# Editing a minibinder against TsaE

The target is tRNA threonylcarbamoyladenosine biosynthesis protein TsaE, from Gammaproteobacteria.

Target sequence: MIIKDEQAMLAAGKELVAQLSPGMLVFLEGDLGAGKTTLVRGILNAMGHTGSVKSPTYNLVEPYTIKGQAIFHFDLYRLMDAEELEYMGMRDYLNEQSICFVEWPDKGEGLLPSPDILIEIIINGNQRKLLISHPKKIENT

Starting binder sequence: SEEEIAFYDRLYEILQAIYIIIRQAYKEAKGKNPELAELYKRLMIQLNRAQMEVFRARFELEQ

Every structure and binding outcome here is computed rather than measured.

## Q16L/K27E/F55M

Does Q16L/K27E/F55M leave binding intact?

No, predicted binding is severely impaired, and the starting design remains the running best. There, binder Q16 hydrogen-bonds to target E62, K27 rests on target M80, and F55 lies against target P63, Y64, A70 and F72. The candidate cannot be placed reliably, so losing the hydrogen bond, reversing a charge or removing the ring could each be responsible.

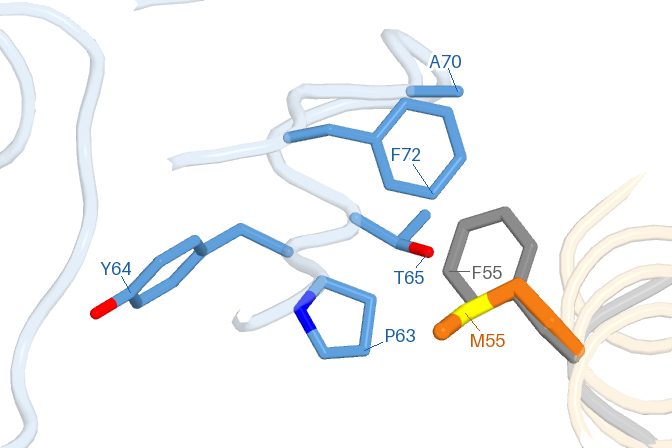
F55M overlaid on the earlier pose near target P63, Y64, A70 and F72, with the old side chain gray, the new one orange and target residues blue. Throughout, dashed lines are the polar contacts of just the one model drawn; the description keeps to bonds found in a majority of the models.

## Y19F/N48S

What would you expect if Y19F/N48S were applied to the binder?

Expect stronger binding, probably, and both edits carry forward. Binder N48 hydrogen-bonds to the backbone of target M88, while the shorter serine bonds to the backbones of both Y87 and M88. Binder position 19 loses a hydroxyl and still only grazes the target, and binder M44 gains contact with target Y87. Serine may let the second helix settle closer, though neither edit is tested alone.

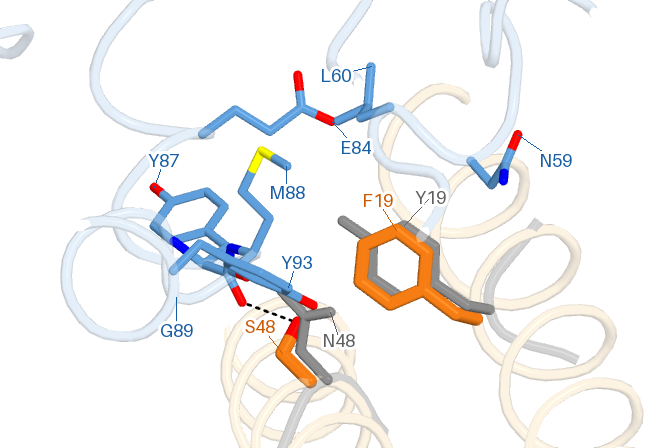
Y19F/N48S with target N59, Y87 and M88.

## R56Y/F59T

How would R56Y/F59T change the binder's engagement with the target?

It weakens predicted engagement and is dropped. Binder Y56 gains a hydrogen bond to target N95, and T59 gains one to target T65. However, threonine touches only T65, whereas the phenylalanine also covers target G68 and A70. The new polar contacts may not repay that lost coverage.

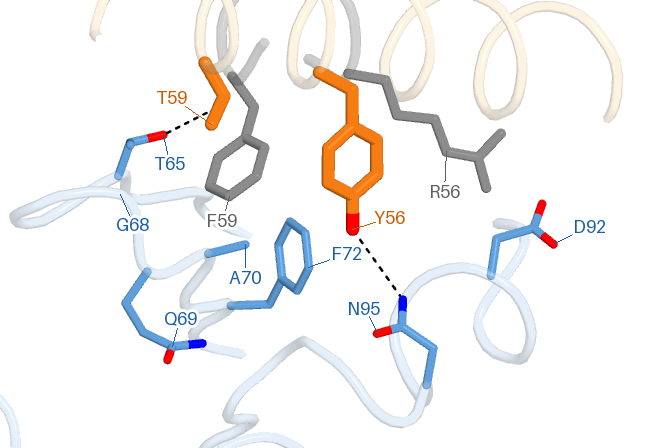
R56Y/F59T with target T65, G68, A70 and N95.

## F19I/R23K/K30A

Does binding survive F19I/R23K/K30A?

No, modelled binding falls sharply, and the edits are discarded. In the running best, binder R23 forms a salt bridge with target E84 and hydrogen-bonds to the backbone of target R78, while K30 in the binder's loop pairs with target D81. Lysine lacks arginine's broad hydrogen-bonding group and alanine has no charge, so both links may suffer. With no dependable pose and binder F19 also replaced, the cause stays uncertain.

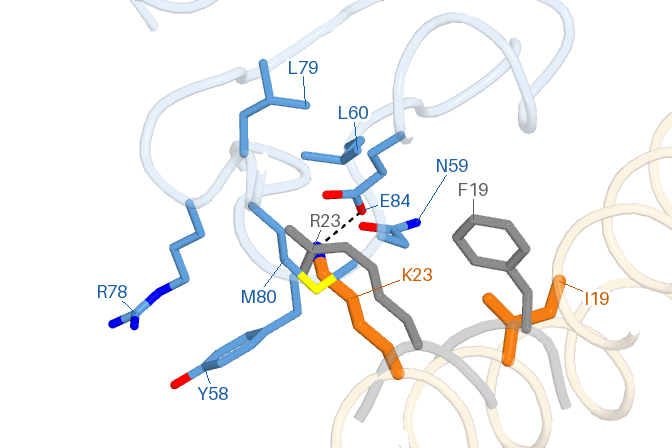
F19I/R23K with target N59, R78 and E84.

## R23T/K27R/F55Y/F59R

What should you expect from R23T/K27R/F55Y/F59R?

Expect roughly unchanged binding, so the running best stands. Binder T23 gives up the bonds to target E84 and the R78 backbone, but binder R27, one helical turn along, makes both. This suggests that one arginine substitutes for the other. On the second helix, binder Y55 keeps a ring against target P63 and F72 and hydrogen-bonds to T65 and the Y64 backbone. Binder R59 bonds to the backbone of target G68.

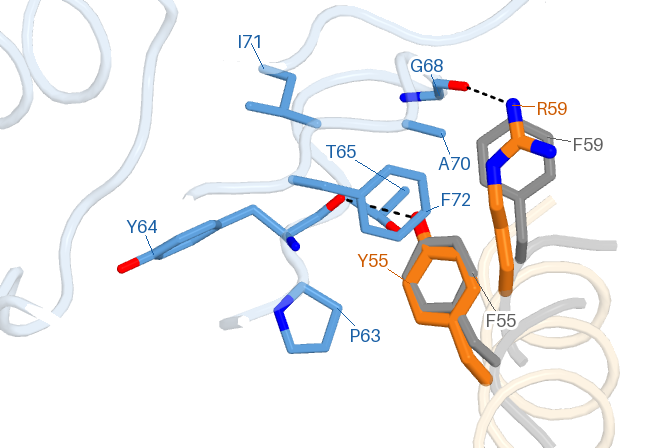
F55Y/F59R with target P63, Y64, T65, G68 and F72.

## Y12F/I20M/K27L

How would Y12F/I20M/K27L affect engagement?

It strengthens predicted engagement, and all three edits join the running best. Binder F12 stays on target P63, while M20 touches target N59 and L60 instead of Y58 and N59. Binder L27 meets target M80, plausibly suiting that nonpolar side chain better than lysine does. Elsewhere, binder F19 gains contact with target Y87, and binder Q16 shifts its hydrogen bond from target E62 to the N59 backbone. The credit belongs to the set.

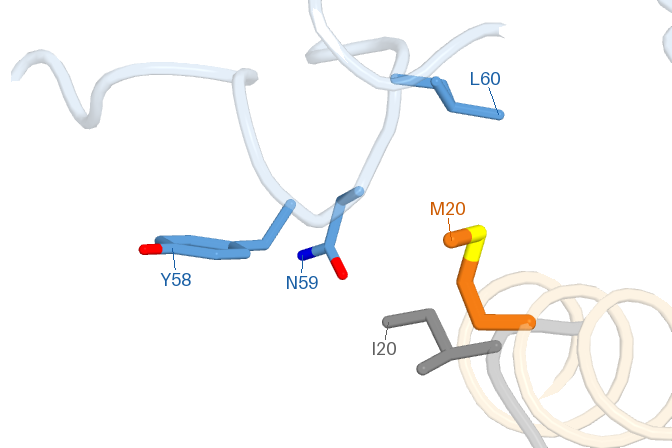
I20M with target Y58, N59 and L60.

## Y26K/L27V/K30R

Does Y26K/L27V/K30R preserve binding?

No, predicted binding is far weaker, and the candidate is set aside. Binder positions 26, 27 and 30 keep their respective target partners, Y87, M80 and D81, so the contacts do not explain the loss. Lysine and valine may simply cover that surface less well than tyrosine and leucine.

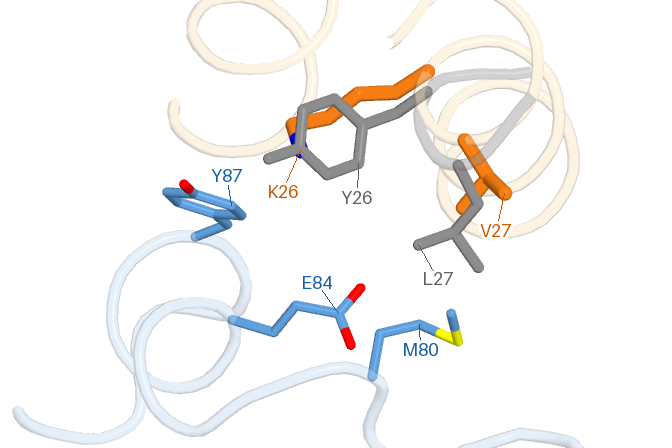
Y26K/L27V with target M80, E84 and Y87.

## Q16T/M20T/I45L/F55W

What would you expect from testing Q16T/M20T/I45L/F55W against the target?

Weaker binding is the likely prediction, so nothing carries forward. Binder T16 lacks glutamine's hydrogen bond to the target N59 backbone, and T20 loses methionine's packing against target N59 and L60. Binder L45 still meets target Y87, while W55 extends its reach to target Y64 and T65. Shortening binder position 20 may cost more than the larger ring returns, although that ring could itself fit poorly.

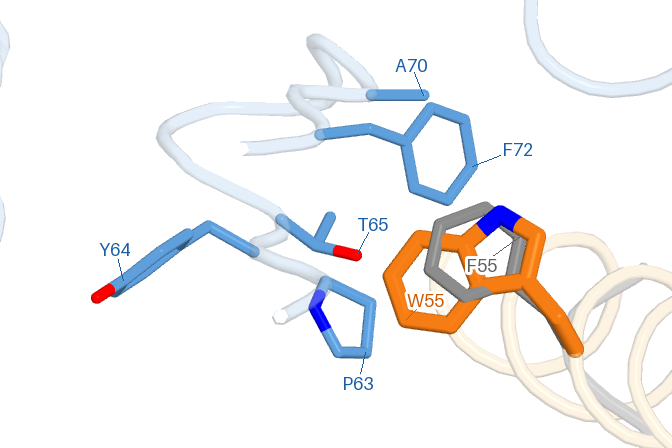
F55W with target P63, Y64, T65, A70 and F72.

## E13Q/K32R

How would E13Q/K32R alter engagement?

It leaves modelled engagement about the same, and neither edit is kept. Binder Q13 gains a hydrogen bond to target E62, while binder loop position 32 has no lasting contact before or after. The new bond may be worth little because it replaces bonds to water.

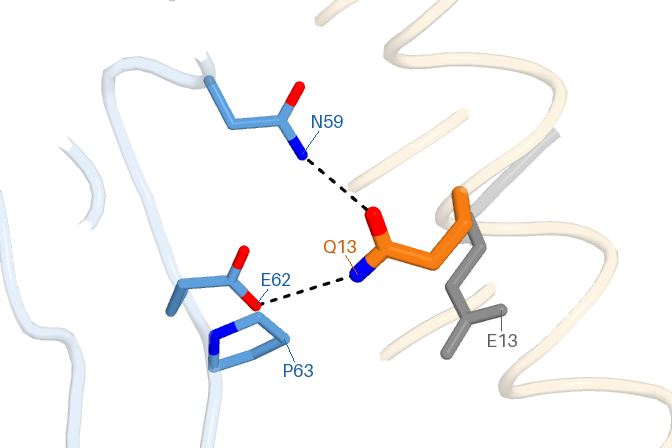
E13Q with target N59, E62 and P63.

## Q16E/S48A/F59Q

Does Q16E/S48A/F59Q leave binding intact?

No, it impairs predicted binding and is dropped. Binder A48 still touches target M88 but has no hydroxyl to bond with the Y87 backbone. Binder Q59 hydrogen-bonds to target T65 while giving up G68 and A70. Binder E16 moves its backbone bond from target N59 to L60, and binder E13 now sits near the like-charged target E62. Any of these changes could contribute.

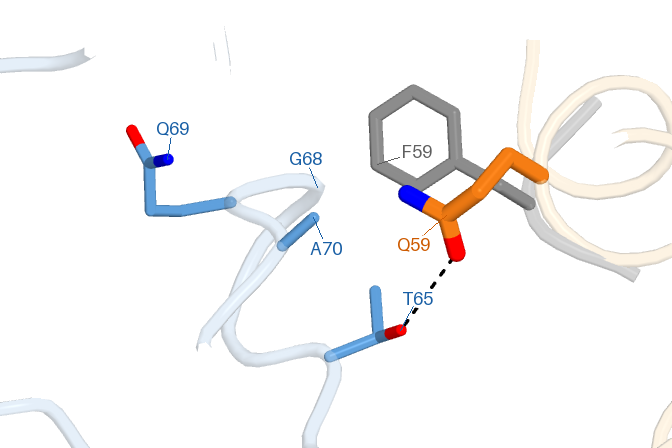
F59Q with target T65, G68, Q69 and A70.

## Q16S/V54A/R56K/E62D

What would you expect if the binder carried Q16S/V54A/R56K/E62D?

Expect stronger binding, probably, making this candidate the running best. The contacts offer no clear reason. Binder S16 loses the hydrogen bond to target N59, binder A54 and K56 have no persistent partners, and binder D62 touches target T65 just as glutamate does. The bond from binder position 16 appears dispensable in this combination.

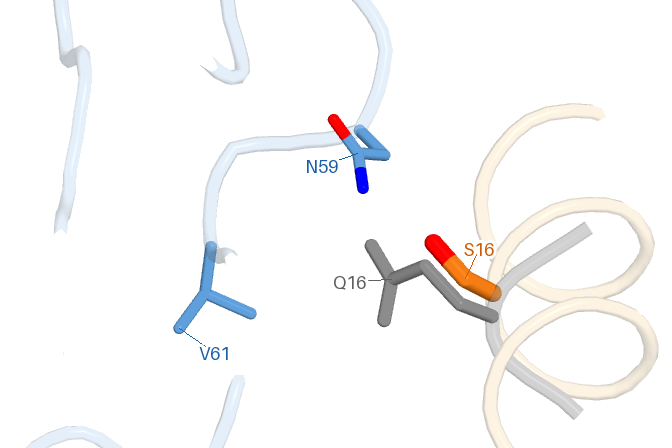
Q16S with target N59 and V61.

## L27M/K41H/M44K/Q63M

How would L27M/K41H/M44K/Q63M change engagement?

It greatly weakens predicted engagement, yields no trustworthy pose and is discarded. In the running best, binder L27 meets target M80, binder K41 and M44 lean on target Y87, and the binder's terminal Q63 only brushes target G68. Replacing methionine with a charged lysine could disturb the packing around target Y87, but that edit is not isolated.

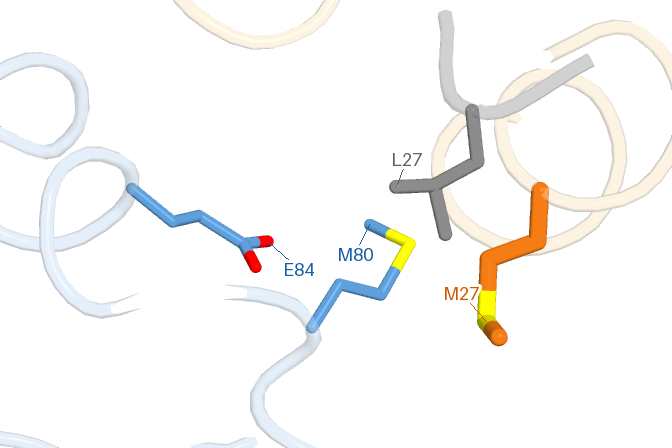
L27M with target M80 and E84.

## Y26I/S48L

Does binding hold up under Y26I/S48L?

No, computed binding drops steeply, with no reliable placement, and the running best stands. The edits remove binder Y26's ring from target Y87 and binder S48's hydroxyl from the backbone of that same residue. Leucine may also crowd the site. A need for hydrogen bonding at binder position 48 would fit the results with asparagine, serine, alanine and leucine, though each substitution comes with other edits.

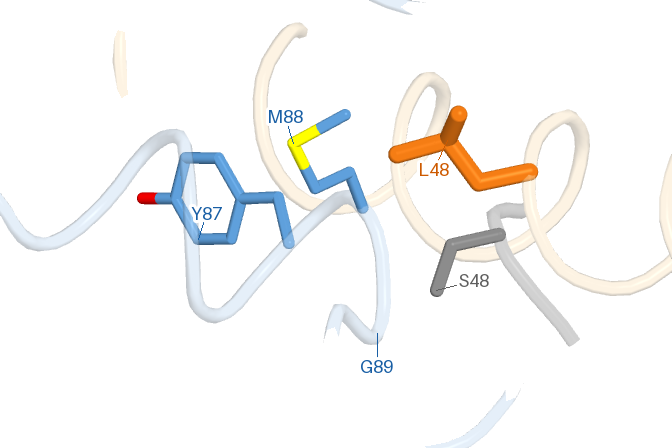
S48L with target Y87, M88 and G89.

## D9E/Q46S

What should you expect from D9E/Q46S?

Expect essentially unchanged binding, and the edits are not kept. Neither binder position, one on each helix, makes sustained contact with the target before or after, which probably explains the tolerance.

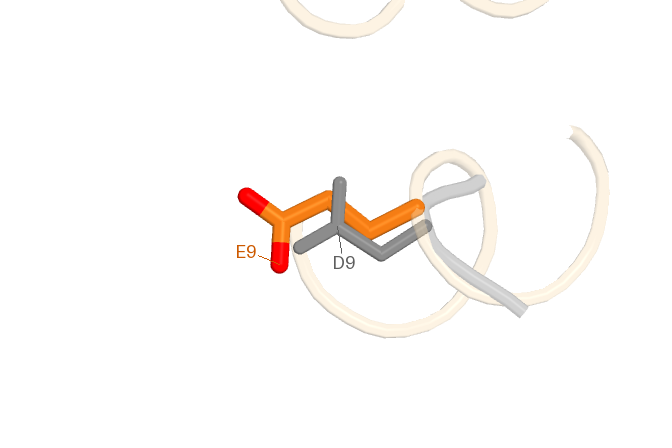
D9E, with no target residue close enough to be drawn.

## K41Y/R58Y/F59Q/D62G

How would K41Y/R58Y/F59Q/D62G affect engagement?

It weakens modelled engagement drastically and is set aside. Binder F59 spans target T65, G68, Q69 and A70, a surface that glutamine merely skims, and binder G62 loses the contact with target T65. The tyrosines find no new partners: binder Y41 stays on target Y87, and binder Y58 hardly reaches target T65. The end of the second helix seems to lose its grip, and glycine may also make it fray.

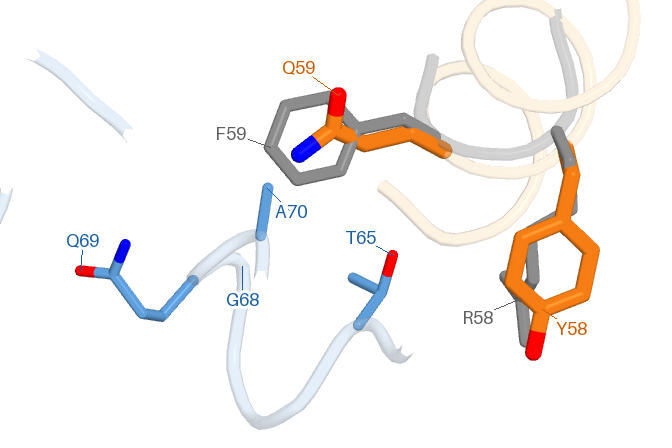
R58Y/F59Q with target T65, G68, Q69 and A70.

## R23Y/F55L/D62L

Does R23Y/F55L/D62L preserve binding?

No, predicted binding is much weaker, no convincing pose emerges, and the edits are dropped. Tyrosine cannot reproduce binder R23's salt bridge with target E84, and there is no arginine at binder position 27 to take over. Leucines replace both the ring against target P63, A70 and F72 and the aspartate beside target T65. These effects cannot be separated.

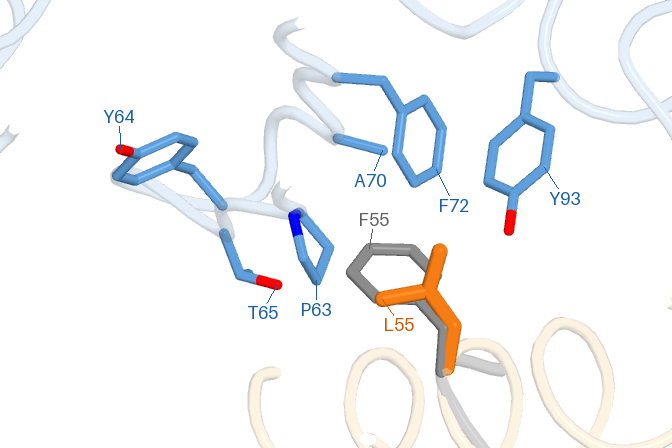
F55L overlaid on the earlier pose near target P63, A70 and F72.

## Y12F/Q16S/Y19F/I20M/K27L/N48S/V54A/R56K/E62D

The overall best combines Y19F/N48S, Y12F/I20M/K27L and Q16S/V54A/R56K/E62D. It is predicted to bind far better than the starting design, and its interface is modelled with confidence.

Final binder sequence: SEEEIAFYDRLFEILSAIFMIIRQAYLEAKGKNPELAELYKRLMIQLSRAQMEAFKARFELDQ

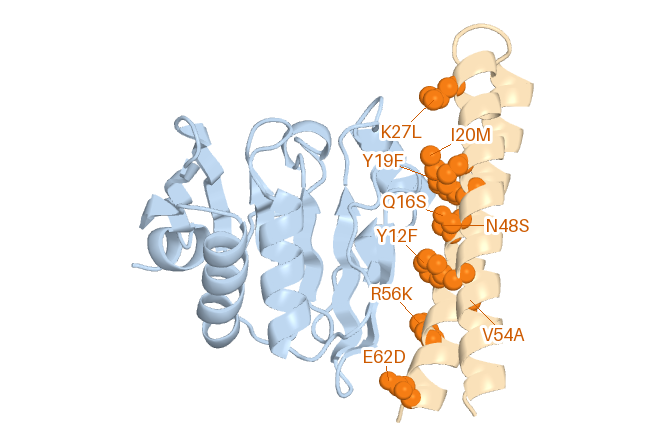
The whole final complex, with the target pale blue, the binder pale orange and side chains that differ from the start as orange spheres.

Because every candidate combines edits, preferences at single positions are inferences. The predictions favor aromatic rings and long carbon chains around target Y87, supplied by binder F19, Y26, K41, M44 and I45, with a small hydrogen-bonding serine at binder position 48. They also favor nonpolar binder side chains nearby: F12 on target P63, M20 on target N59 and L60, L27 on target M80, and the unvaried M52 on target D92 and Y93.

Positive charge appears to suit the target's acidic residues, with binder K30 facing D81 and an arginine at binder position 23, or possibly 27, reaching target E84 and the R78 backbone. Binder F55 covers target P63, A70 and F72, and binder F59 covers target T65 and G68 through A70, though tyrosine and arginine respectively are tolerated in one combination.

The predictions argue against removing the arginine that reaches target E84 without a substitute, losing the rings at binder positions 26 or 55, making position 48 nonpolar, or placing small polar side chains at 20 or 59. Overall, they favor preserving broad packing over trading it for extra hydrogen bonds.